The target is a nucleotidyltransferase domain-containing protein from a Candidatus Rokubacteria bacterium. Its site combines a helix near the N-terminus with neighbouring strands, loops and a stretch near the C-terminus.

Target sequence: MSLSAPATTRARALERVREIIFQVLDDRDVRVYLFGSSVTGRVRRSSDIDVAIDPLHVHTFPSALLAELRERLEESEVPYDVDIVDLSVASPEIRARIEREGLLWRG

The binder is a nanobody, starting from: EVKLVESGGGLVQPGGSLRLSCAASGSSFVIYQMGWYRQTPGKQRDLVADISIAGTTNYGDSVKGRFTISRDNTKNTVYLQMNSLKPEDTAVYYCYGFTDNLERYWGQGTQVTVSS

Here is the predicted structure of the unmutated complex.
């Protein structure tokens, strides 16, 4: 009999992170990926949950919006560290790996 | 390791309906997101629809209003109800799953052909 868990602590955390991010981003034209630390090849500091944001129509993502995202996630009851990666300033190698291997949450 | 097995593809006339299924099996990983991409020859895979373990859905623009995704978490199975099918929906449909360990898996694909 296969194991079927409607939600683990980790799966519930992923859904909560998704909700917070979408609330802060609202209807902005940005792309959002969920990815694991293996995608970055351990180039960056390891975290439990990694999210990449691509601000499709601007050179950089607004720093105030990034700060709000990080604050909302830190204030949440999510029991994992969440790291936000701004794809507009990421290396081409990291961007390509996230685009290839990440889960597109919105875009 | 997760295995995904698709079923339900086939040939249907324009305006018809098909229902795709994809069952996930394997070790103790939880499948956070399940869904379908499709691909025509020479093109990249495009999102058709997906659904999180909590039931949050996402649809590609070309299928909104015609396709409905659902999942049964007790069976680790995702379903795609495809109504009002058009010749443009002809493609190989790939099931995918994304685990809570943040790993992505693909099924082998099932052909859907909409033709008179």
């Amino acid at each position: 009999m296969s194991l079927s868990a409607p939600a683990t602590t980790r799966a519930r955390a992923l859904e909560r992170v998704r909700e917070i991010i979408f609330q802060v981003l609202d209807d902005r034209d940005v792309r959002v990926y969920l990815f694991g630390s293996s995608v970055t090849g351990r180039v960056r500091r390891s975290s439990d949950i990694d999210v990449a944001i691509d601000p499709l129509h601007v050179h950089t993502f607004p720093s105030a919006l990034l700060a709000e995202l990080r604050e909302r996630l830190e204030e949440s009851e999510v029991p994992y560290d969440v790291d936000i990666v701004d794809l507009s300033v990421a290396s081409p190698e990291i961007r390509a790996r996230i685009e290839r291997e990440g889960l597109l949450w919105r875009g | 390791e997760v295995k995904l097995v698709e079923s339900g593809g086939g040939l249907v006339q324009p305006g018809g309906s098909l229902r795709l299924s994809c069952a996930a099996s394997g070790s103790s990983f939880v499948i956070y997101q399940m869904g379908w991409y499709r691909q025509t020859p020479g093109k990249q895979r495009d999102l058709v629809a997906d659904i999180s373990i909590a039931g949050t859905t996402n649809y590609g623009d070309s299928v909104k209003g015609r396709f409905t995704i659902s999942r049964d978490n007790t069976k680790n199975t995702v379903y795609l109800q495809m109504n009002s099918l058009k010749p443009e929906d002809t493609a190989v449909y790939y099931c995918y799953g994304f685990t809570d360990n943040l790993e992505r898996y693909w099924g082998q694909g099932t052909q859907v052909t909409v033709s008179s």

All structures and binding effects here are computed, not measured. Residues are numbered sequentially along each chain, without an antibody scheme. Each step makes one binder mutation in the template, the best design so far.

## Step 1: Thr56 to Ser

Thr56, in CDR2, rests against the target's Arg18. Does Ser improve on the template? No, predicted binding is on a par, and the template stays. Ser only grazes Arg18, suggesting that the lost methyl contributes little.

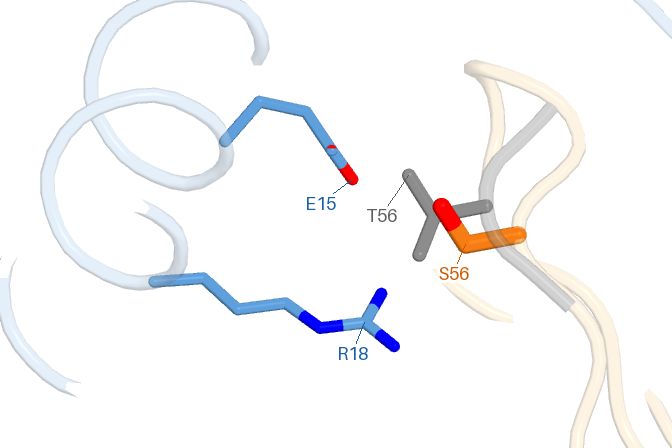
Thr56 to Ser near Glu15 and Arg18, with the old side chain gray, the new one orange and target residues blue. In every panel, a dashed line is a polar contact in that particular model; the text follows the consensus of the predictions, so the two can differ.

## Step 2: Phe98 to Trp

Phe98, in CDR3, lies against the target's Leu34 and Leu103. What does Trp do to complex formation? It is predicted to disfavour it. Trp touches the target's Gly102 and Leu103 but loses Leu34, and the binder's Arg104 loses its hydrogen bond to Gly102. The larger ring probably fits less well.

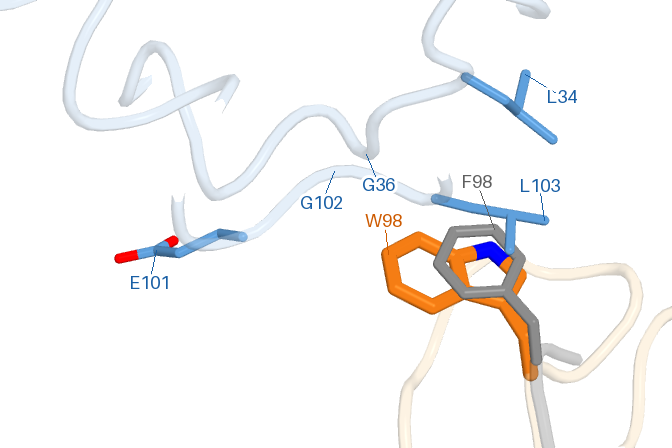
Phe98 to Trp beside the target's Leu34, Gly102 and Leu103.

## Step 3: Thr56 to Val

Does binding go down when Thr56, next to the target's Arg18, becomes Val? No, it is predicted to stay level. Val just brushes the target's Glu15 and Arg18. Neither Thr's hydroxyl nor its methyl seems essential in this template.

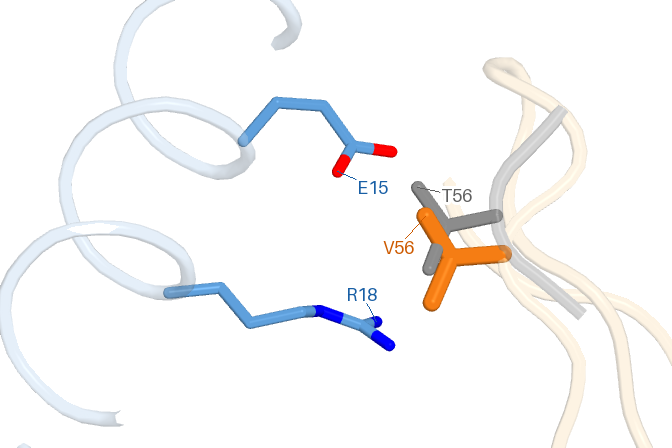
Thr56 to Val near the target's Glu15 and Arg18.

## Step 4: Asn101 to Asp

Asn101, in CDR3, skims the target's Arg10. What does Asp do for binding? Nothing appreciable is predicted. The contact stays marginal, perhaps too loose for the opposite charges to help.

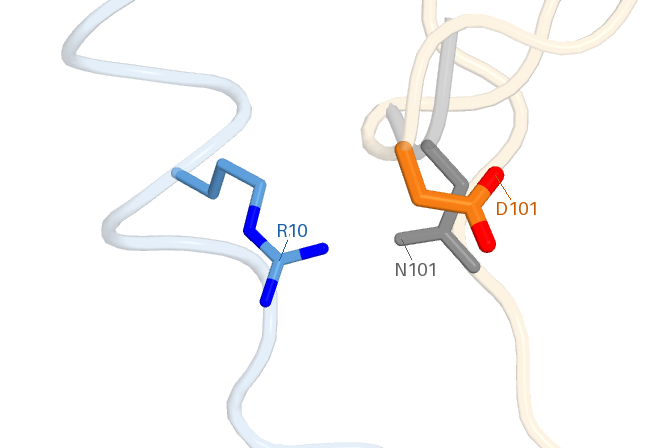
Asn101 to Asp near the target's Arg10.

## Step 5: Ser28 to Val

Ser28, in CDR1, has no lasting contact with the target. Does Val bind better than the template? Yes, predicted binding improves, and this becomes the template. Val makes no lasting contact either, so the contacts leave the gain unexplained.

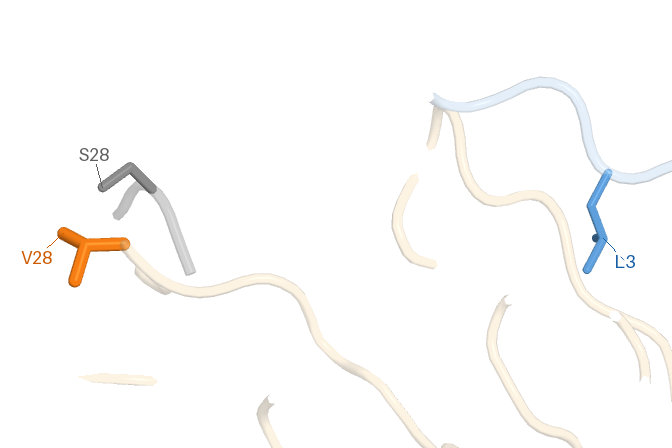
Ser28 to Val, shown with the target's Leu3.

## Step 6: Asp100 to Leu

Asp100, in CDR3, hydrogen-bonds to the target's Thr8 and lies against Arg10, with a backbone hydrogen bond there too. How does Leu affect complex formation? It is predicted to be strongly disfavoured.

Leu keeps the backbone bond and touches the target's Ala7, Arg10 and Ala11, but the Thr8 bond goes. The binder's Val30, Tyr32 and Gln33 also lose their respective contacts with Thr8, Trp105 and Arg18. Asp likely provides a polar anchor that hydrophobic contact cannot replace.

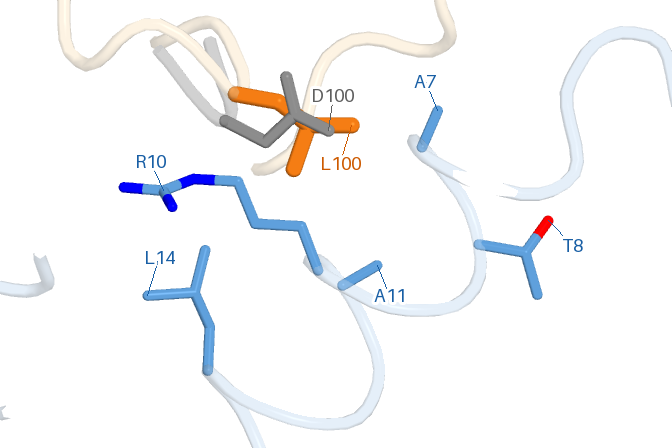
Asp100 to Leu among the target's Ala7, Thr8, Arg10 and Ala11.

## Step 7: Ser52 to Tyr

Ser52, in CDR2, hydrogen-bonds to the target's Glu15. Does binding drop with Tyr? Yes, it is predicted to fall. Tyr reaches the target's Trp105 instead, and the binder's Gln33 loses its bond to Arg18. The ring probably puts the hydroxyl too far out for Glu15.

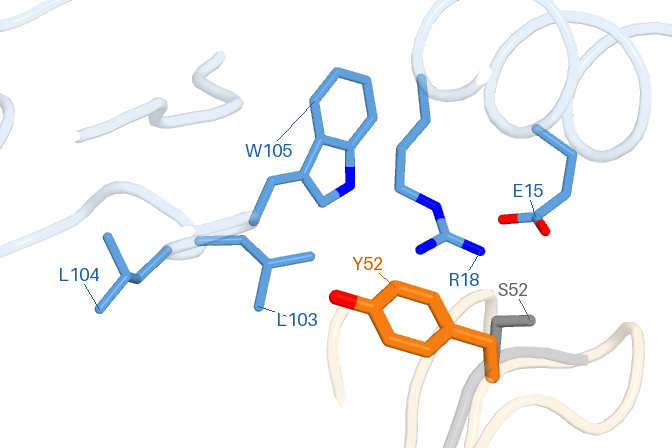
Ser52 to Tyr near the target's Glu15, Arg18 and Trp105.

## Step 8: Tyr32 to Asp

Tyr32, in CDR1, nestles among the target's Ala11, Leu14, Glu15, Leu103 and Trp105, hydrogen-bonding to Glu15. What about Asp here? It sharply impairs predicted binding, and no reliable pose emerges. Likely causes are the missing ring and a negative charge beside Glu15.

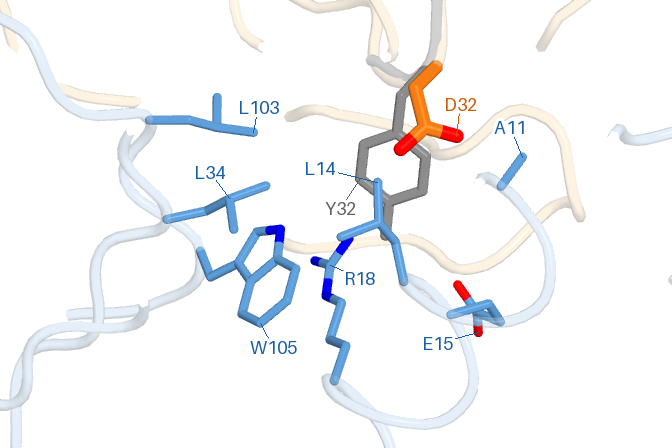
Tyr32 to Asp by the target's Leu14, Glu15, Leu103 and Trp105.

## Step 9: Phe98 to Glu

Phe98 now contacts the target's Leu34, Gly102 and Leu103. Is Glu an improvement on the template? No, predicted binding declines steeply, with no convincing placement of the binder. Burying a charge against leucines is probably costly.

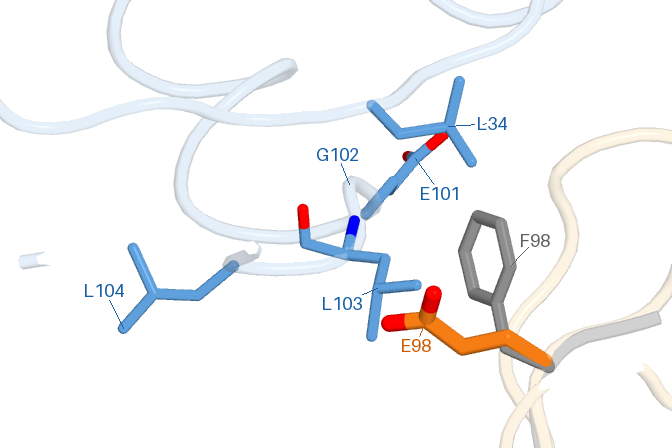
Phe98 to Glu, laid onto the earlier design's pose, near the target's Leu34, Gly102 and Leu103.

## Step 10: Ser52 to Ile

What happens to the complex if Ser52, bonded to the target's Glu15, becomes Ile? Its formation is predicted to be heavily disfavoured, and the pose is uncertain. Ile is bulkier and has no hydroxyl. Together with Tyr, this suggests a need for a small hydrogen-bond donor.

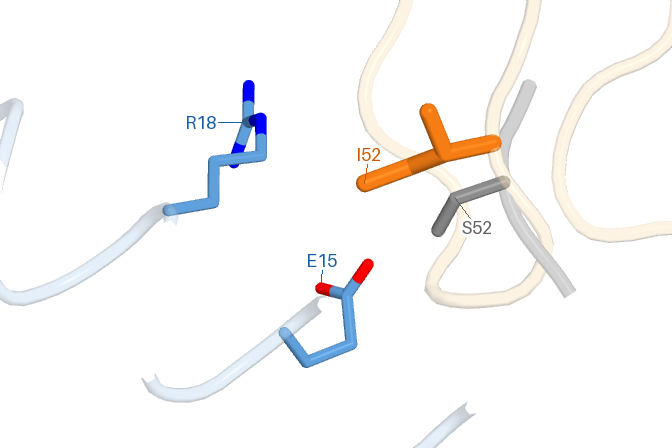
Ser52 to Ile near the target's Glu15 and Arg18.

## Step 11: Tyr32 to Phe

Tyr32 both fills a hydrophobic patch and bonds to the target's Glu15. Does binding go down with Phe? Yes, the prediction is weaker. Phe keeps the same neighbours but loses the hydrogen bond, which points to a contribution from the hydroxyl itself.

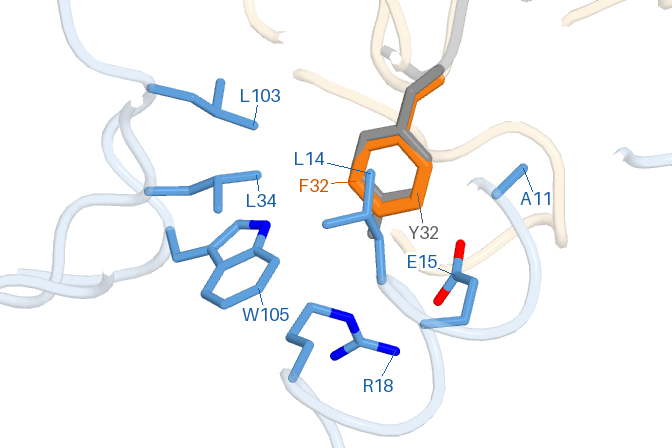
Tyr32 to Phe among the target's Ala11, Leu14, Glu15, Leu103 and Trp105.

## Step 12: Arg104 to Lys

The binder's Arg104, in CDR3, hydrogen-bonds to the backbone of the target's Gly102. And with Lys? Predicted binding improves, so Lys joins Val28 in the template. It bonds to the backbone of the target's Arg100 as well as Gly102. Its compact ammonium group may sit better between those carbonyls.

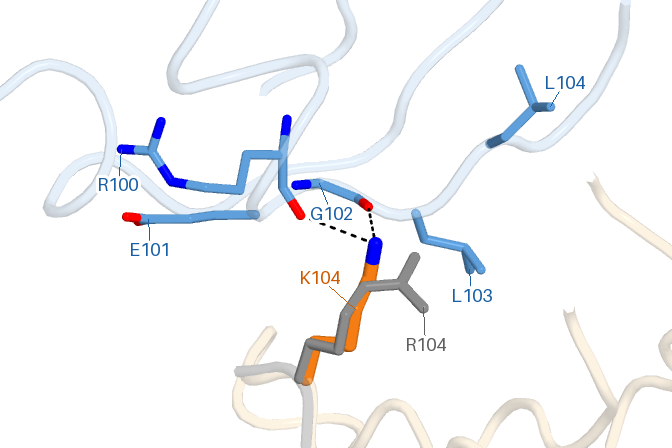
Arg104 to Lys beside the target's Arg100 and Gly102.

## Step 13: Gln33 to Glu

Gln33, in CDR1, hydrogen-bonds to the target's Arg18 and touches Leu103. Does Glu beat the template? No, predicted binding is much poorer, with no trustworthy pose. Although Glu could in principle pair with Arg18, partly burying its charge by Leu103 may cost more.

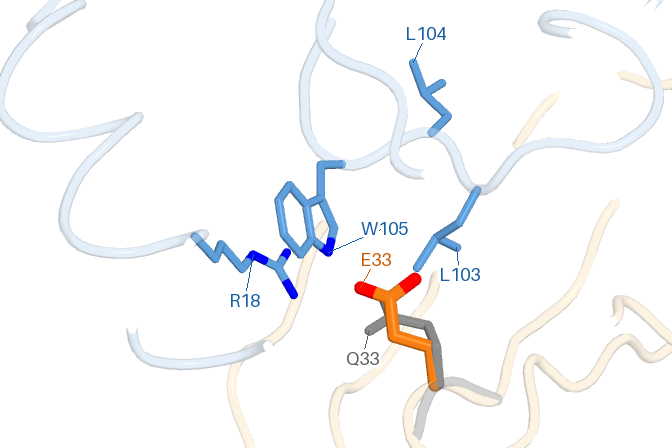
Gln33 to Glu, laid onto the earlier design's pose, near the target's Arg18 and Leu103.

## Step 14: Ile53 to Thr

Ile53, in CDR2, makes no consistent target contact. How does Thr affect complex formation? It is predicted to leave it about the same, so Ile stays. Thr only skims the target's Leu3 and Ala11, probably too lightly to matter.

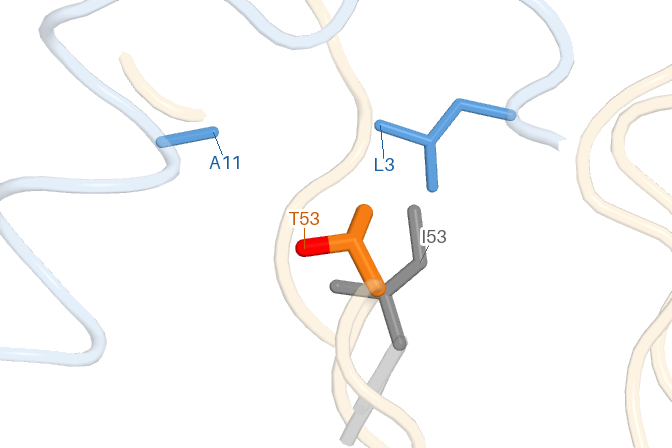
Ile53 to Thr near the target's Leu3 and Ala11.

## Step 15: Asp50 to Met

Asp50, in CDR2, grazes the target's Leu104. Does Met lower binding? Yes, it is predicted to. Met also just grazes Leu104, while the binder's Gln33 loses its bond to Arg18. Asp may help indirectly, by positioning its neighbours.

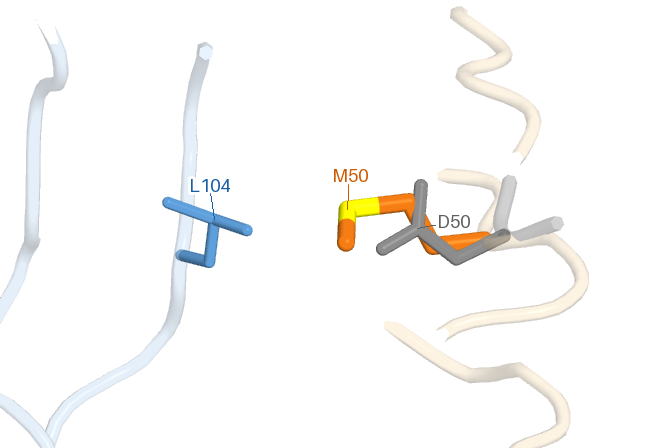
Asp50 to Met near the target's Leu104.

## Step 16: Tyr32 to Met

Tyr32 touches the target's Leu14, Leu103 and Trp105 and bonds to Glu15. What does Met do? It severely impairs predicted binding.

Met contacts the target's Ala11, Leu14 and Glu15, but loses the hydrogen bond, Leu103 and Trp105. The binder's Ser52 and Ala54 also let go of Glu15, and Gln33 loses its Arg18 bond. Given Phe's milder loss, an aromatic ring seems to hold this region together.

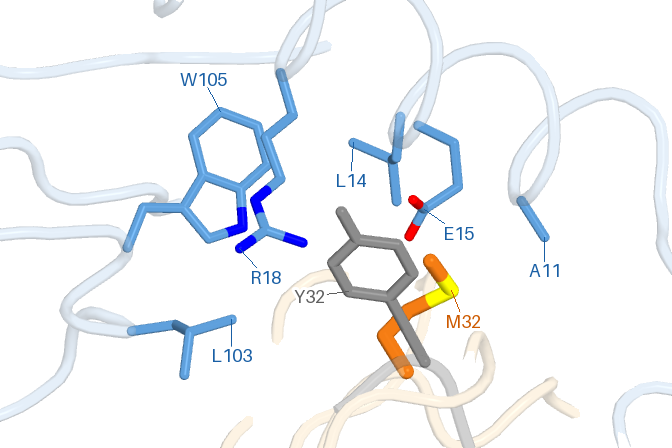
Tyr32 to Met among the target's Leu14, Glu15, Leu103 and Trp105.

## Step 17: Ala54 to Phe

Ala54, in CDR2, sits against the target's Glu15. Does Phe improve on the template? Yes, predicted binding rises, and Phe is carried forward. The ring spreads across the target's Ala11, Arg12 and Glu15, probably covering helix surface that a methyl cannot reach.

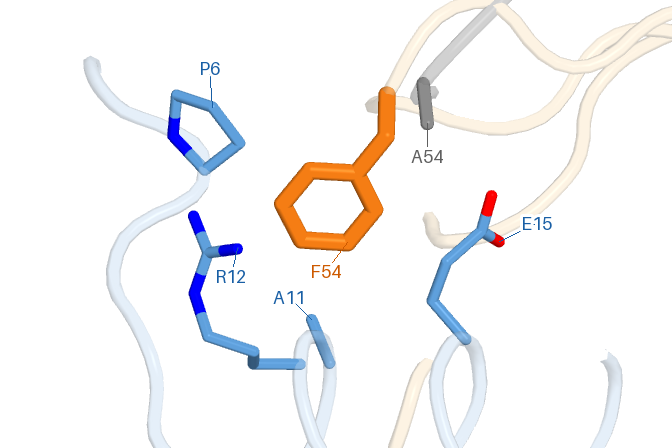
Ala54 to Phe against the target's Ala11, Arg12 and Glu15.

## Step 18: Ile53 to Leu

Ile53 now brushes the target's Pro6. What does Leu do to complex formation? It is predicted to change little, and the template stands. Leu rests on the target's Ala7, but as with Thr, contact at this edge seems to count for little.

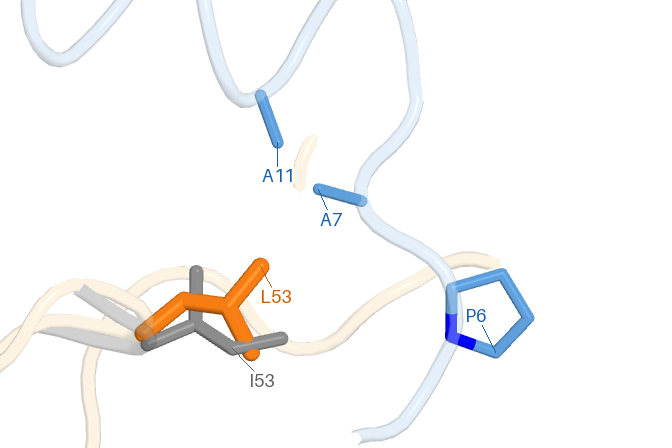
Ile53 to Leu near the target's Pro6 and Ala7.

## What this target wants

The best design combines Ser28 to Val, Arg104 to Lys and Ala54 to Phe. It is predicted to bind far better than the start, with a confidently modelled interface.

Final sequence: EVKLVESGGGLVQPGGSLRLSCAASGSVFVIYQMGWYRQTPGKQRDLVADISIFGTTNYGDSVKGRFTISRDNTKNTVYLQMNSLKPEDTAVYYCYGFTDNLEKYWGQGTQVTVSS

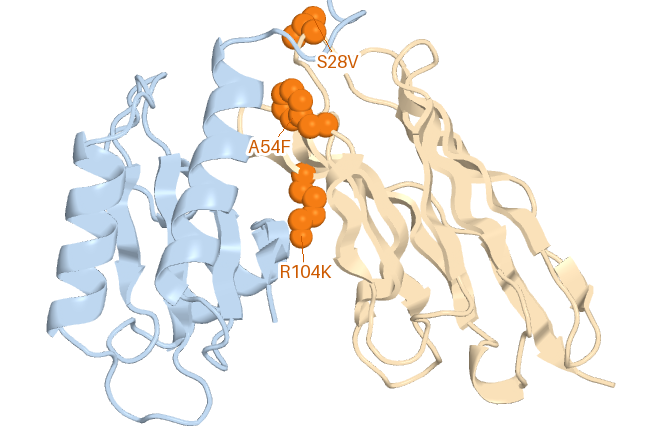
The final complex, with the target pale blue, the binder pale orange and the changed side chains as orange spheres.

The predictions favour an aromatic core. The binder's Tyr32 spans the target's Leu14, Leu103 and Trp105, and Phe98 covers Leu34 and Leu103. Binder residues Tyr96 and Leu102 add hydrophobic contact, though neither was varied. Phe54 extends the interface along the helix.

Around that core, they favour well-placed polar groups on the binder: hydroxyls at 32 and 52 for the target's Glu15, Asp100 for Thr8 and Arg10, and Lys104 for the backbone of Arg100 and Gly102. Binder position 33 prefers Gln to Glu, even though its Arg18 bond is absent from the final model. Val28 helps for unclear reasons. Positions 53, 56 and 101 tolerate the modest changes tried, although Thr56 ends up bonding to the target's Glu15.

In the binder, the predictions argue against negative charge at 32, 33 or 98, extra bulk at 52 or 98, losing the ring at 32, and hydrophobic replacements for Asp50 or Asp100.